The target was an ADF-H domain-containing protein: MASGVKVVDDVKLAFSNVSINSSSKKKEKLKYGIFKFSEDATQIVVDSTGKKGESENWEYDKLVQNLPANDVRYVAYDFEFLKMDGTPNSKVILVSWCPETSPIKKKMLAASSFNSLKTALGNPDKYLEGDCLSEVDTKAVLDKLQAKEGCNS

The starting binder was a nanobody, numbered sequentially along its chain: QVQLVESGGGLVQAGDSLRLSCAASGLTFSGYAMGWFRQAPGREREFVASILDSRRTAYGTDSVKGRFAISRDNAKNTMYLQMNSLKPEDTAVYYCAAADISRSSGEFPYWGQGTQVTVSS

Here is the predicted structure of the unmutated complex.
Amino acid sequence: MASGVKVVDDVKLAFSNVSINSSSKKKEKLKYGIFKFSEDATQIVVDSTGKKGESENWEYDKLVQNLPANDVRYVAYDFEFLKMDGTPNSKVILVSWCPETSPIKKKMLAASSFNSLKTALGNPDKYLEGDCLSEVDTKAVLDKLQAKEGCNS
Amino acid sequence: QVQLVESGGGLVQAGDSLRLSCAASGLTFSGYAMGWFRQAPGREREFVASILDSRRTAYGTDSVKGRFAISRDNAKNTMYLQMNSLKPEDTAVYYCAAADISRSSGEFPYWGQGTQVTVSS
């Protein structure tokens, strides 16, 4: 069940721009969007966005290392990887960051609000949840992506 | 115009090492995945190694794992393949390839002309 928290249109727009997979729209392409609860926890709003190379925090490991230690964030990121046949690919991933020291109200809402976010963004199939860096770092993402891209299909 | 130029090939004996280089121009190098492929006479082209960065590399077959190391230097627009403990079966033309990381094509659209590596027994 959704939490009743509203996903604002700016979040949907940011995700659409992270999801651009066309060279003709390269100027509009975002590398990431970071989303947060509004102050009253009634909405999911945009915290920040960025393009590849635009700031020091655009790289995935640096982005997640800079997530707040005591607050909830949601991240949309265009993650690049190498398939087992050596070819490059990318997938937009959606990450729920909910560290143990987050405010109690936000922790209670975090999972249902993540489900609301997934629904509002068109049910992306690549997502992770974590309360510490090892659950959301590059290794965790690659494990998720490579297991899905394995040799049995 | 994207151009990829391989160098460093040659004739060596089994057990020797070689380092191949691929100089790239006409592209923003850091935005590209880079790869090495090889083709021996009468055989299909074979994936050797590819790289996004030092933490995201891939190697093709068990025969090359542990002996070959791919790297890149974005400041010099150059990718490298360090080949150690070379065997006669490594004899092939080695090709550099590049693909824009931001595209989900699943292929390398840009290729170099190749450099010959010959390993004598």

All structures and effects described here were computed from predicted interfaces, not measured.

## Mutant 1: p.Ser50Val, p.Phe108Met

Binder Ser50, in CDR2, lay against target Leu82 and Gly86 and hydrogen-bonded to the Gly86 backbone, while Phe108, in CDR3, covered target Thr87 and Pro88. With valine and methionine in their places, the mutant was a far poorer predicted binder, and the starting design remained the current lead. No reliable binding mode emerged. The lost hydroxyl, the lost ring or both could have been responsible.

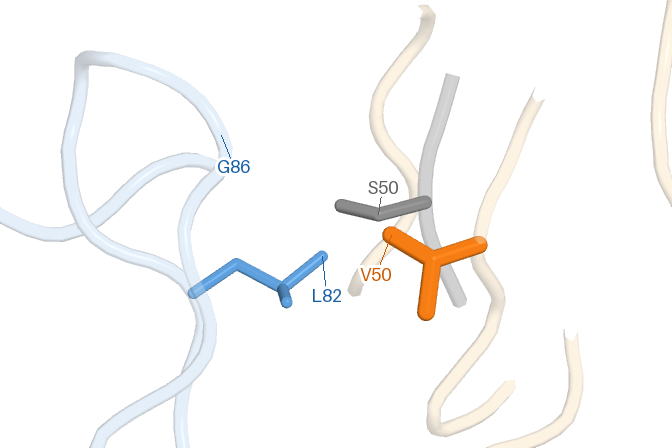
The p.Ser50Val edit, with the old side chain in gray, the new one in orange, and target Leu82 and Gly86 in blue. In every panel, a dashed line is a polar contact in that particular model; the text counts only contacts that most of the models share.

## Mutant 2: p.Arg55Leu

Leucine replaced CDR2 Arg55, which had formed a salt bridge with target Asp61. The edit was expected to enhance affinity and was kept. Leu55 made no stable contact, but binder Asp53 now paired with target Lys52, while also approaching the like-charged Glu80. The benefit may therefore have been indirect, arising from how the loop settled.

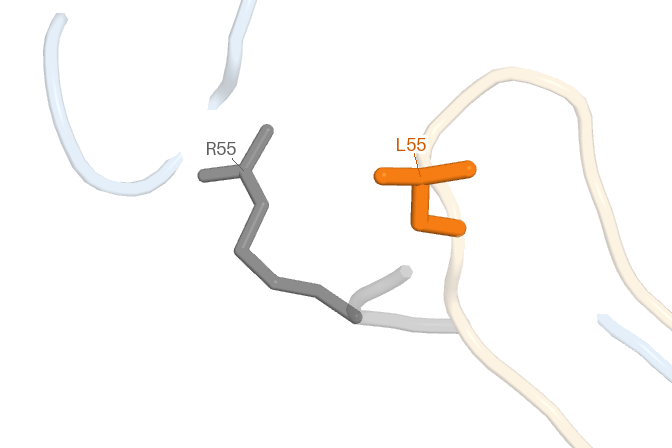
The p.Arg55Leu edit, with the previous binder superposed on the new pose and no target residue near enough to show.

## Mutant 3: p.Arg103His, p.Phe108Ser

In CDR3, Arg103 hydrogen-bonded to target Ser23, and Phe108 rested on target Gly86, Thr87 and Pro88. Changing them to histidine and serine made the modelled interaction much weaker, and neither edit was retained. The mutant could not be placed with confidence. Histidine lacks arginine's reach and serine offers little packing surface, so either edit may have contributed.

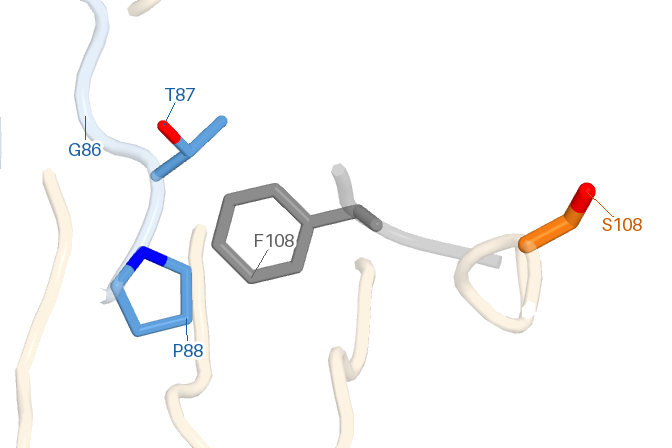
The p.Phe108Ser edit, overlaid on the earlier pose beside target Gly86, Thr87 and Pro88.

## Mutant 4: p.Asp53Tyr, p.Phe108Tyr

Tyrosine replaced both CDR2 Asp53, which sat by target Lys52 and Glu80, and CDR3 Phe108, which covered target Gly86 to Pro88. This was a better predicted binder and became the current lead.

Tyr53 traded the salt bridge for packing against target Lys52 and Trp58, removing a likely repulsion from Glu80. Tyr108 preserved the ring's contacts and added a hydrogen bond to the Gly86 backbone. The backbones of binder Ser30 and Thr57 also gained hydrogen bonds to target Lys52 and Ser153, respectively. Either tyrosine could have supplied the improvement.

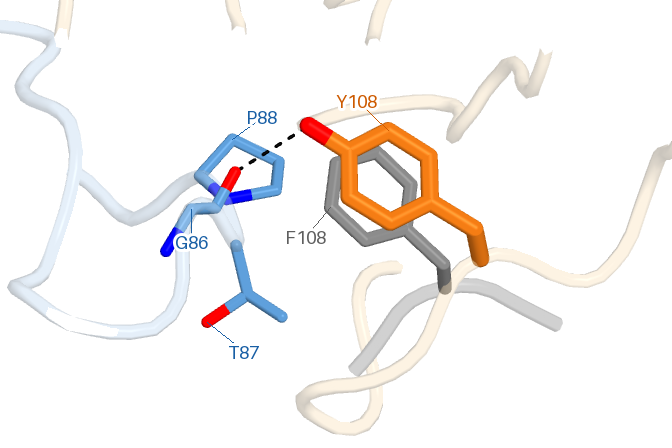
The p.Phe108Tyr edit with target Gly86, Thr87 and Pro88.

## Mutant 5: p.Gly106Met, p.Pro109Asp

CDR3 Gly106, which only grazed target Asp85 and Thr87, became methionine, and Pro109, which had no lasting contact, became aspartate. The modelled interaction got stronger, and both edits were carried forward. Met106 settled against target Pro88 and Asn89, whereas Asp109 found no partner. Added surface may have helped, but so may a change in loop shape, since glycine and proline both have unusual backbone preferences.

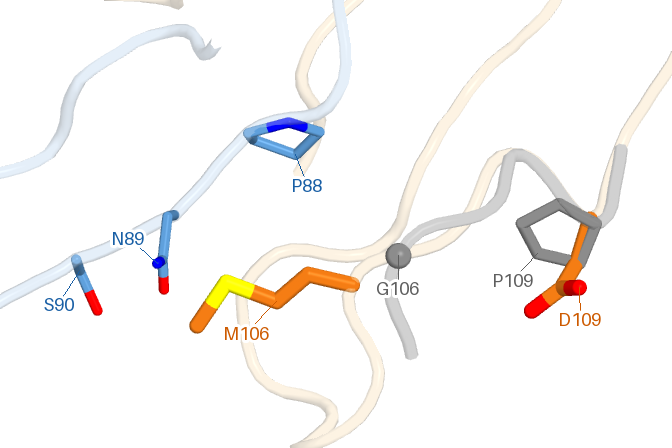
The p.Gly106Met and p.Pro109Asp edits with target Pro88, Asn89 and Ser90, the previous binder superposed on the new pose.

## Mutant 6: p.Tyr53Arg, p.Ser102Thr

Arginine replaced CDR2 Tyr53, which leaned on target Lys52 and Trp58, and threonine replaced CDR3 Ser102, which touched and hydrogen-bonded to target Lys26. The pair was expected to reduce affinity sharply and was dropped. No convincing complex was predicted. Arginine might have been repelled by Lys52, or threonine's extra methyl might have crowded Lys26.

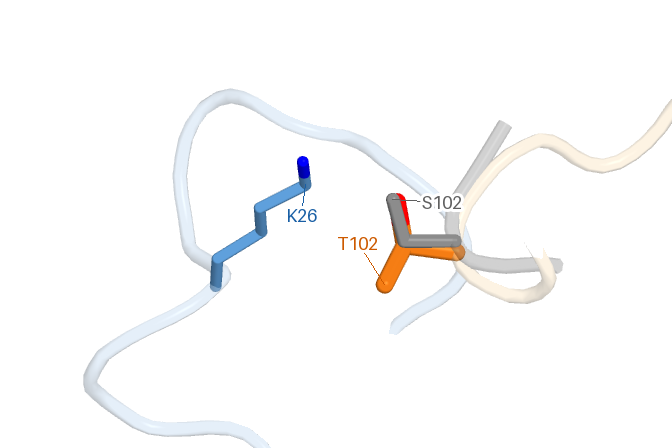
The p.Ser102Thr edit, overlaid on the earlier pose beside target Lys26.

## Mutant 7: p.Tyr59Phe, p.Tyr108Lys

CDR2 Tyr59, which had no consistent target contact, lost its hydroxyl, and CDR3 Tyr108, seated on target Gly86 to Pro88, became lysine. Predicted binding was far poorer, leaving the current lead unchanged. The mutant's placement was uncertain. Exchanging an interface ring for a flexible, charged chain seemed the likelier cause, although the edits were not tested separately.

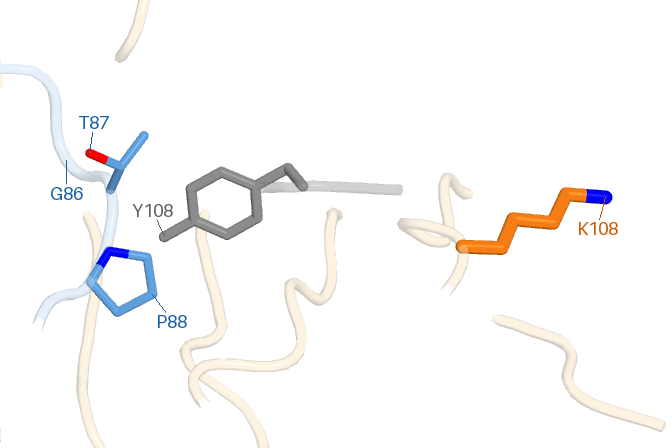
The p.Tyr108Lys edit, mapped onto the earlier pose with target Gly86, Thr87 and Pro88.

## Mutant 8: p.Ser30Gly, p.Arg56Tyr

The backbone of CDR1 Ser30 hydrogen-bonded to target Lys52, while CDR2 Arg56 lay against target Phe79 and bonded to the Glu80 backbone. With glycine and tyrosine substituted, the modelled interaction weakened greatly, and the mutant was set aside.

Gly30 held no steady contact, and Tyr56 met target Thr138 instead. Binder Tyr53 gained hydrogen bonds to Lys52 and Glu80 and packed against the latter, but binder Ile101 lost its Glu80 contact. The rearrangement apparently did not repay the losses.

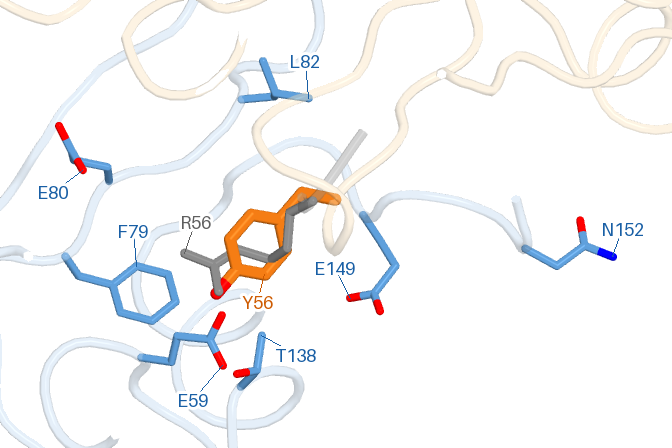
The p.Arg56Tyr edit among target residues including Phe79, Glu80 and Thr138.

## Mutant 9: p.Ile101Val, p.Met106His

Within CDR3, valine replaced Ile101, which touched target Glu80 and Pro88, and histidine replaced Met106, which touched Pro88 and Asn89. Expected affinity was essentially unchanged, so the current lead stood. Val101 kept both partners, while His106 only brushed target Thr87 and Pro88. Unless the edits offset each other, neither isoleucine's extra carbon nor methionine's packing seemed essential.

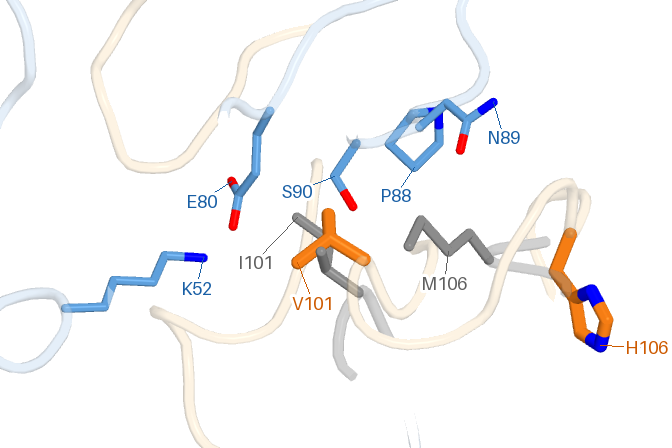
The p.Ile101Val and p.Met106His edits with target Lys52, Glu80, Pro88, Asn89 and Ser90.

## Mutant 10: p.Tyr108Asp

Aspartate alone replaced CDR3 Tyr108, which covered target Gly86, Thr87 and Pro88 and bonded to the Gly86 backbone. The result was a much poorer predicted binder and was not kept. It had no dependable pose, and here position 108 was solely responsible. A short carboxylate probably could not reproduce the ring's packing and would be costly to remove from water.

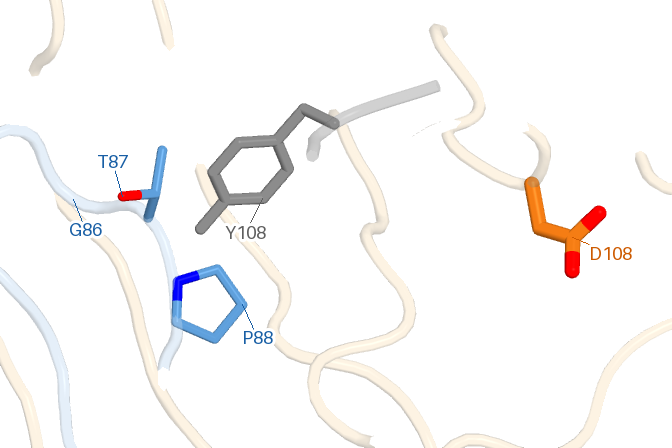
The p.Tyr108Asp edit, overlaid on the earlier pose with target Gly86, Thr87 and Pro88.

## Mutant 11: p.Ile101Met, p.Tyr108Leu

CDR3 Ile101, against target Glu80 and Pro88, became methionine, and Tyr108, against Gly86 to Pro88, became leucine. These edits were expected to reduce affinity greatly and were discarded. The binding geometry was unresolved. Together with the earlier substitutions, this suggested that position 108 needed a flat aromatic face rather than hydrophobicity alone, though Met101 may also have interfered.

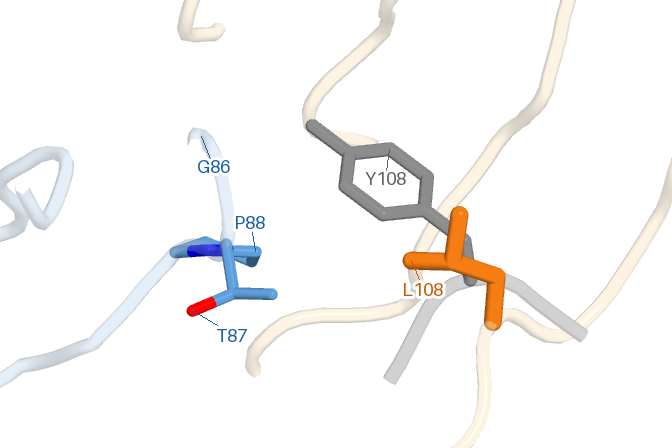
The p.Tyr108Leu edit, mapped onto the earlier pose beside target Gly86, Thr87 and Pro88.

## Mutant 12: p.Ala58Gly

This edit removed the methyl group of CDR2 Ala58, which rested on target Leu82. The modelled interaction got weaker, and alanine stayed. Gly58 made only glancing contact with target Leu82, Asn152 and Ser153. Even a small nonpolar contact seemed to count, although glycine may also have loosened the backbone.

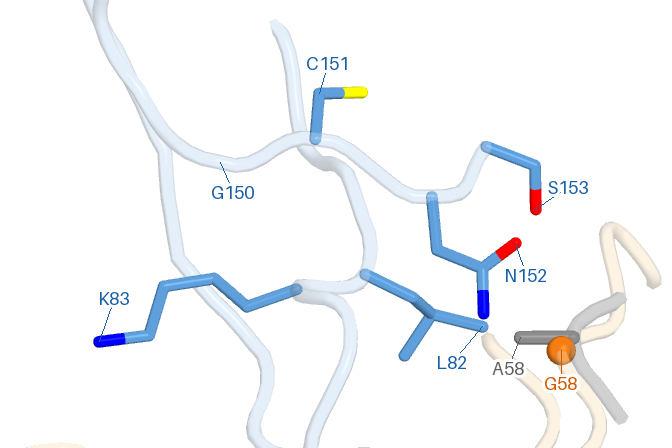
The p.Ala58Gly edit with target residues including Leu82, Asn152 and Ser153.

## Mutant 13: p.Ser30Asp, p.Leu52Ile

Aspartate replaced CDR1 Ser30, whose backbone bonded to target Lys52, and isoleucine replaced CDR2 Leu52, which lay across target Glu80, Phe81 and Leu82. A far poorer predicted binder resulted, and it was not pursued. No trustworthy pose was found. Branching nearer the backbone could have spoiled the fit at binder position 52, or the new charge could have been unfavorable.

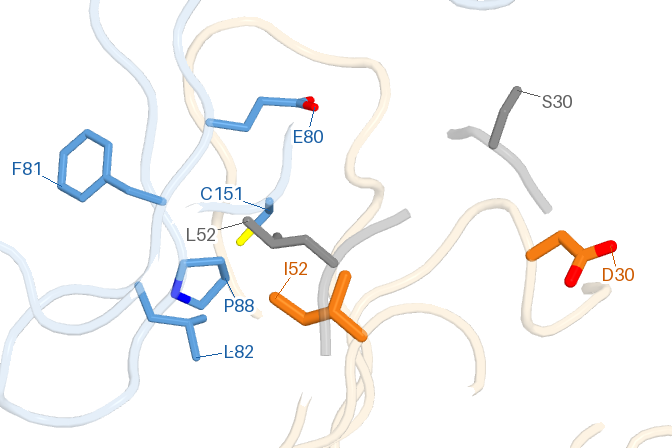
The p.Leu52Ile and p.Ser30Asp edits with target Glu80, Phe81, Leu82, Pro88 and Cys151.

## Mutant 14: p.Ser54Thr

CDR2 Ser54, which touched target Trp58, gained a methyl group as threonine. This was expected to reduce affinity, so serine was retained. Thr54 had no persistent target contact, perhaps because its branched side chain could not sit as close to the indole ring.

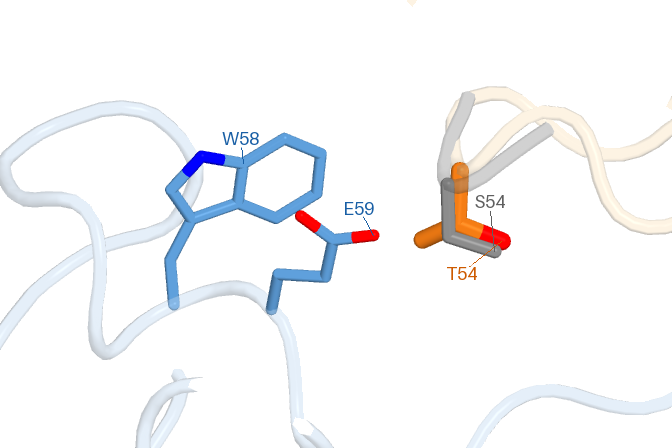
The p.Ser54Thr edit with target Trp58 and Glu59.

## Mutant 15: p.Ser50Gly, p.Ile51Thr

In CDR2, glycine replaced Ser50, which touched target Gly86 and hydrogen-bonded to its backbone, and threonine replaced Ile51, which only skimmed target Leu82. The modelled interaction became much weaker, and the current lead was retained. Both new residues merely grazed Leu82. Binder Tyr108 lost its packing against target Thr87, although binder Tyr53 gained a hydrogen bond to Glu80. Losing the Ser50 hydroxyl would fit both this result and the first mutant's, but Thr51 might also have unsettled the nanobody's own packing.

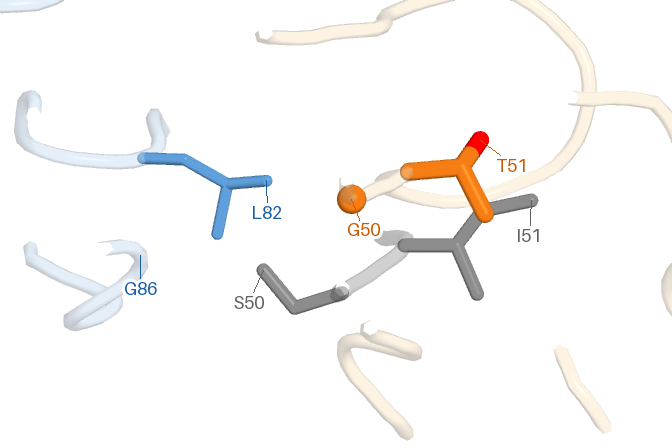
The p.Ser50Gly and p.Ile51Thr edits with target Leu82 and Gly86.

## What the predictions favored

The best design was mutant 5, a far better predicted binder than the start, with a confidently modelled interface. It carried p.Asp53Tyr, p.Arg55Leu, p.Gly106Met, p.Phe108Tyr and p.Pro109Asp.

Its sequence was: QVQLVESGGGLVQAGDSLRLSCAASGLTFSGYAMGWFRQAPGREREFVASILYSLRTAYGTDSVKGRFAISRDNAKNTMYLQMNSLKPEDTAVYYCAAADISRSSMEYDYWGQGTQVTVSS

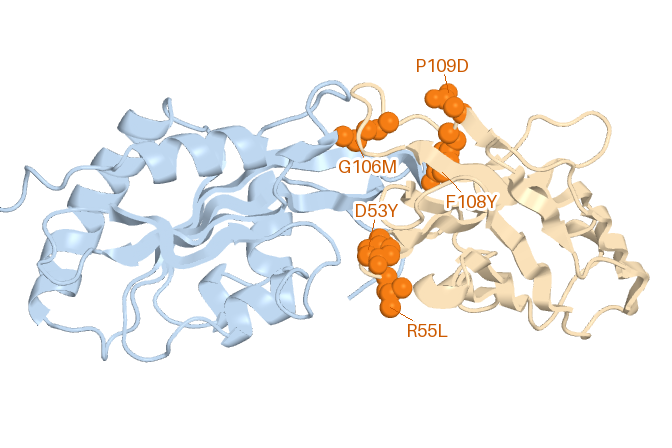
The final complex, with the target in pale blue, the binder in pale orange and side chains that differ from the start as orange spheres.

The predictions favored close packing along the target from Phe79 to Asn89, secured by hydrogen bonds to its backbone. The clearest preference was for an aromatic ring at binder position 108, where tyrosine both covered target Gly86 to Pro88 and bonded to Gly86. Binder Ala33, Ala99, Ile101 and Met106 surrounded target Pro88, with Val101 and His106 tolerated together, while framework Phe47 covered target Asp85 and Gly86.

In CDR2, the favored arrangement kept Ser50 and Arg56 as hydrogen-bond partners for the target backbone, and nonpolar Leu52 and Ala58 against target Leu82. Aromatic Tyr53 and small Ser54 met target Trp58, and leucine was preferred to a salt-bridging arginine at 55.

Single edits argued against aspartate at binder position 108, glycine at 58 and threonine at 54. Paired edits argued, less conclusively, against other nonaromatic residues at 108, arginine at 53, and replacing Ser30, Ser50, Leu52, Arg56 or Ser102.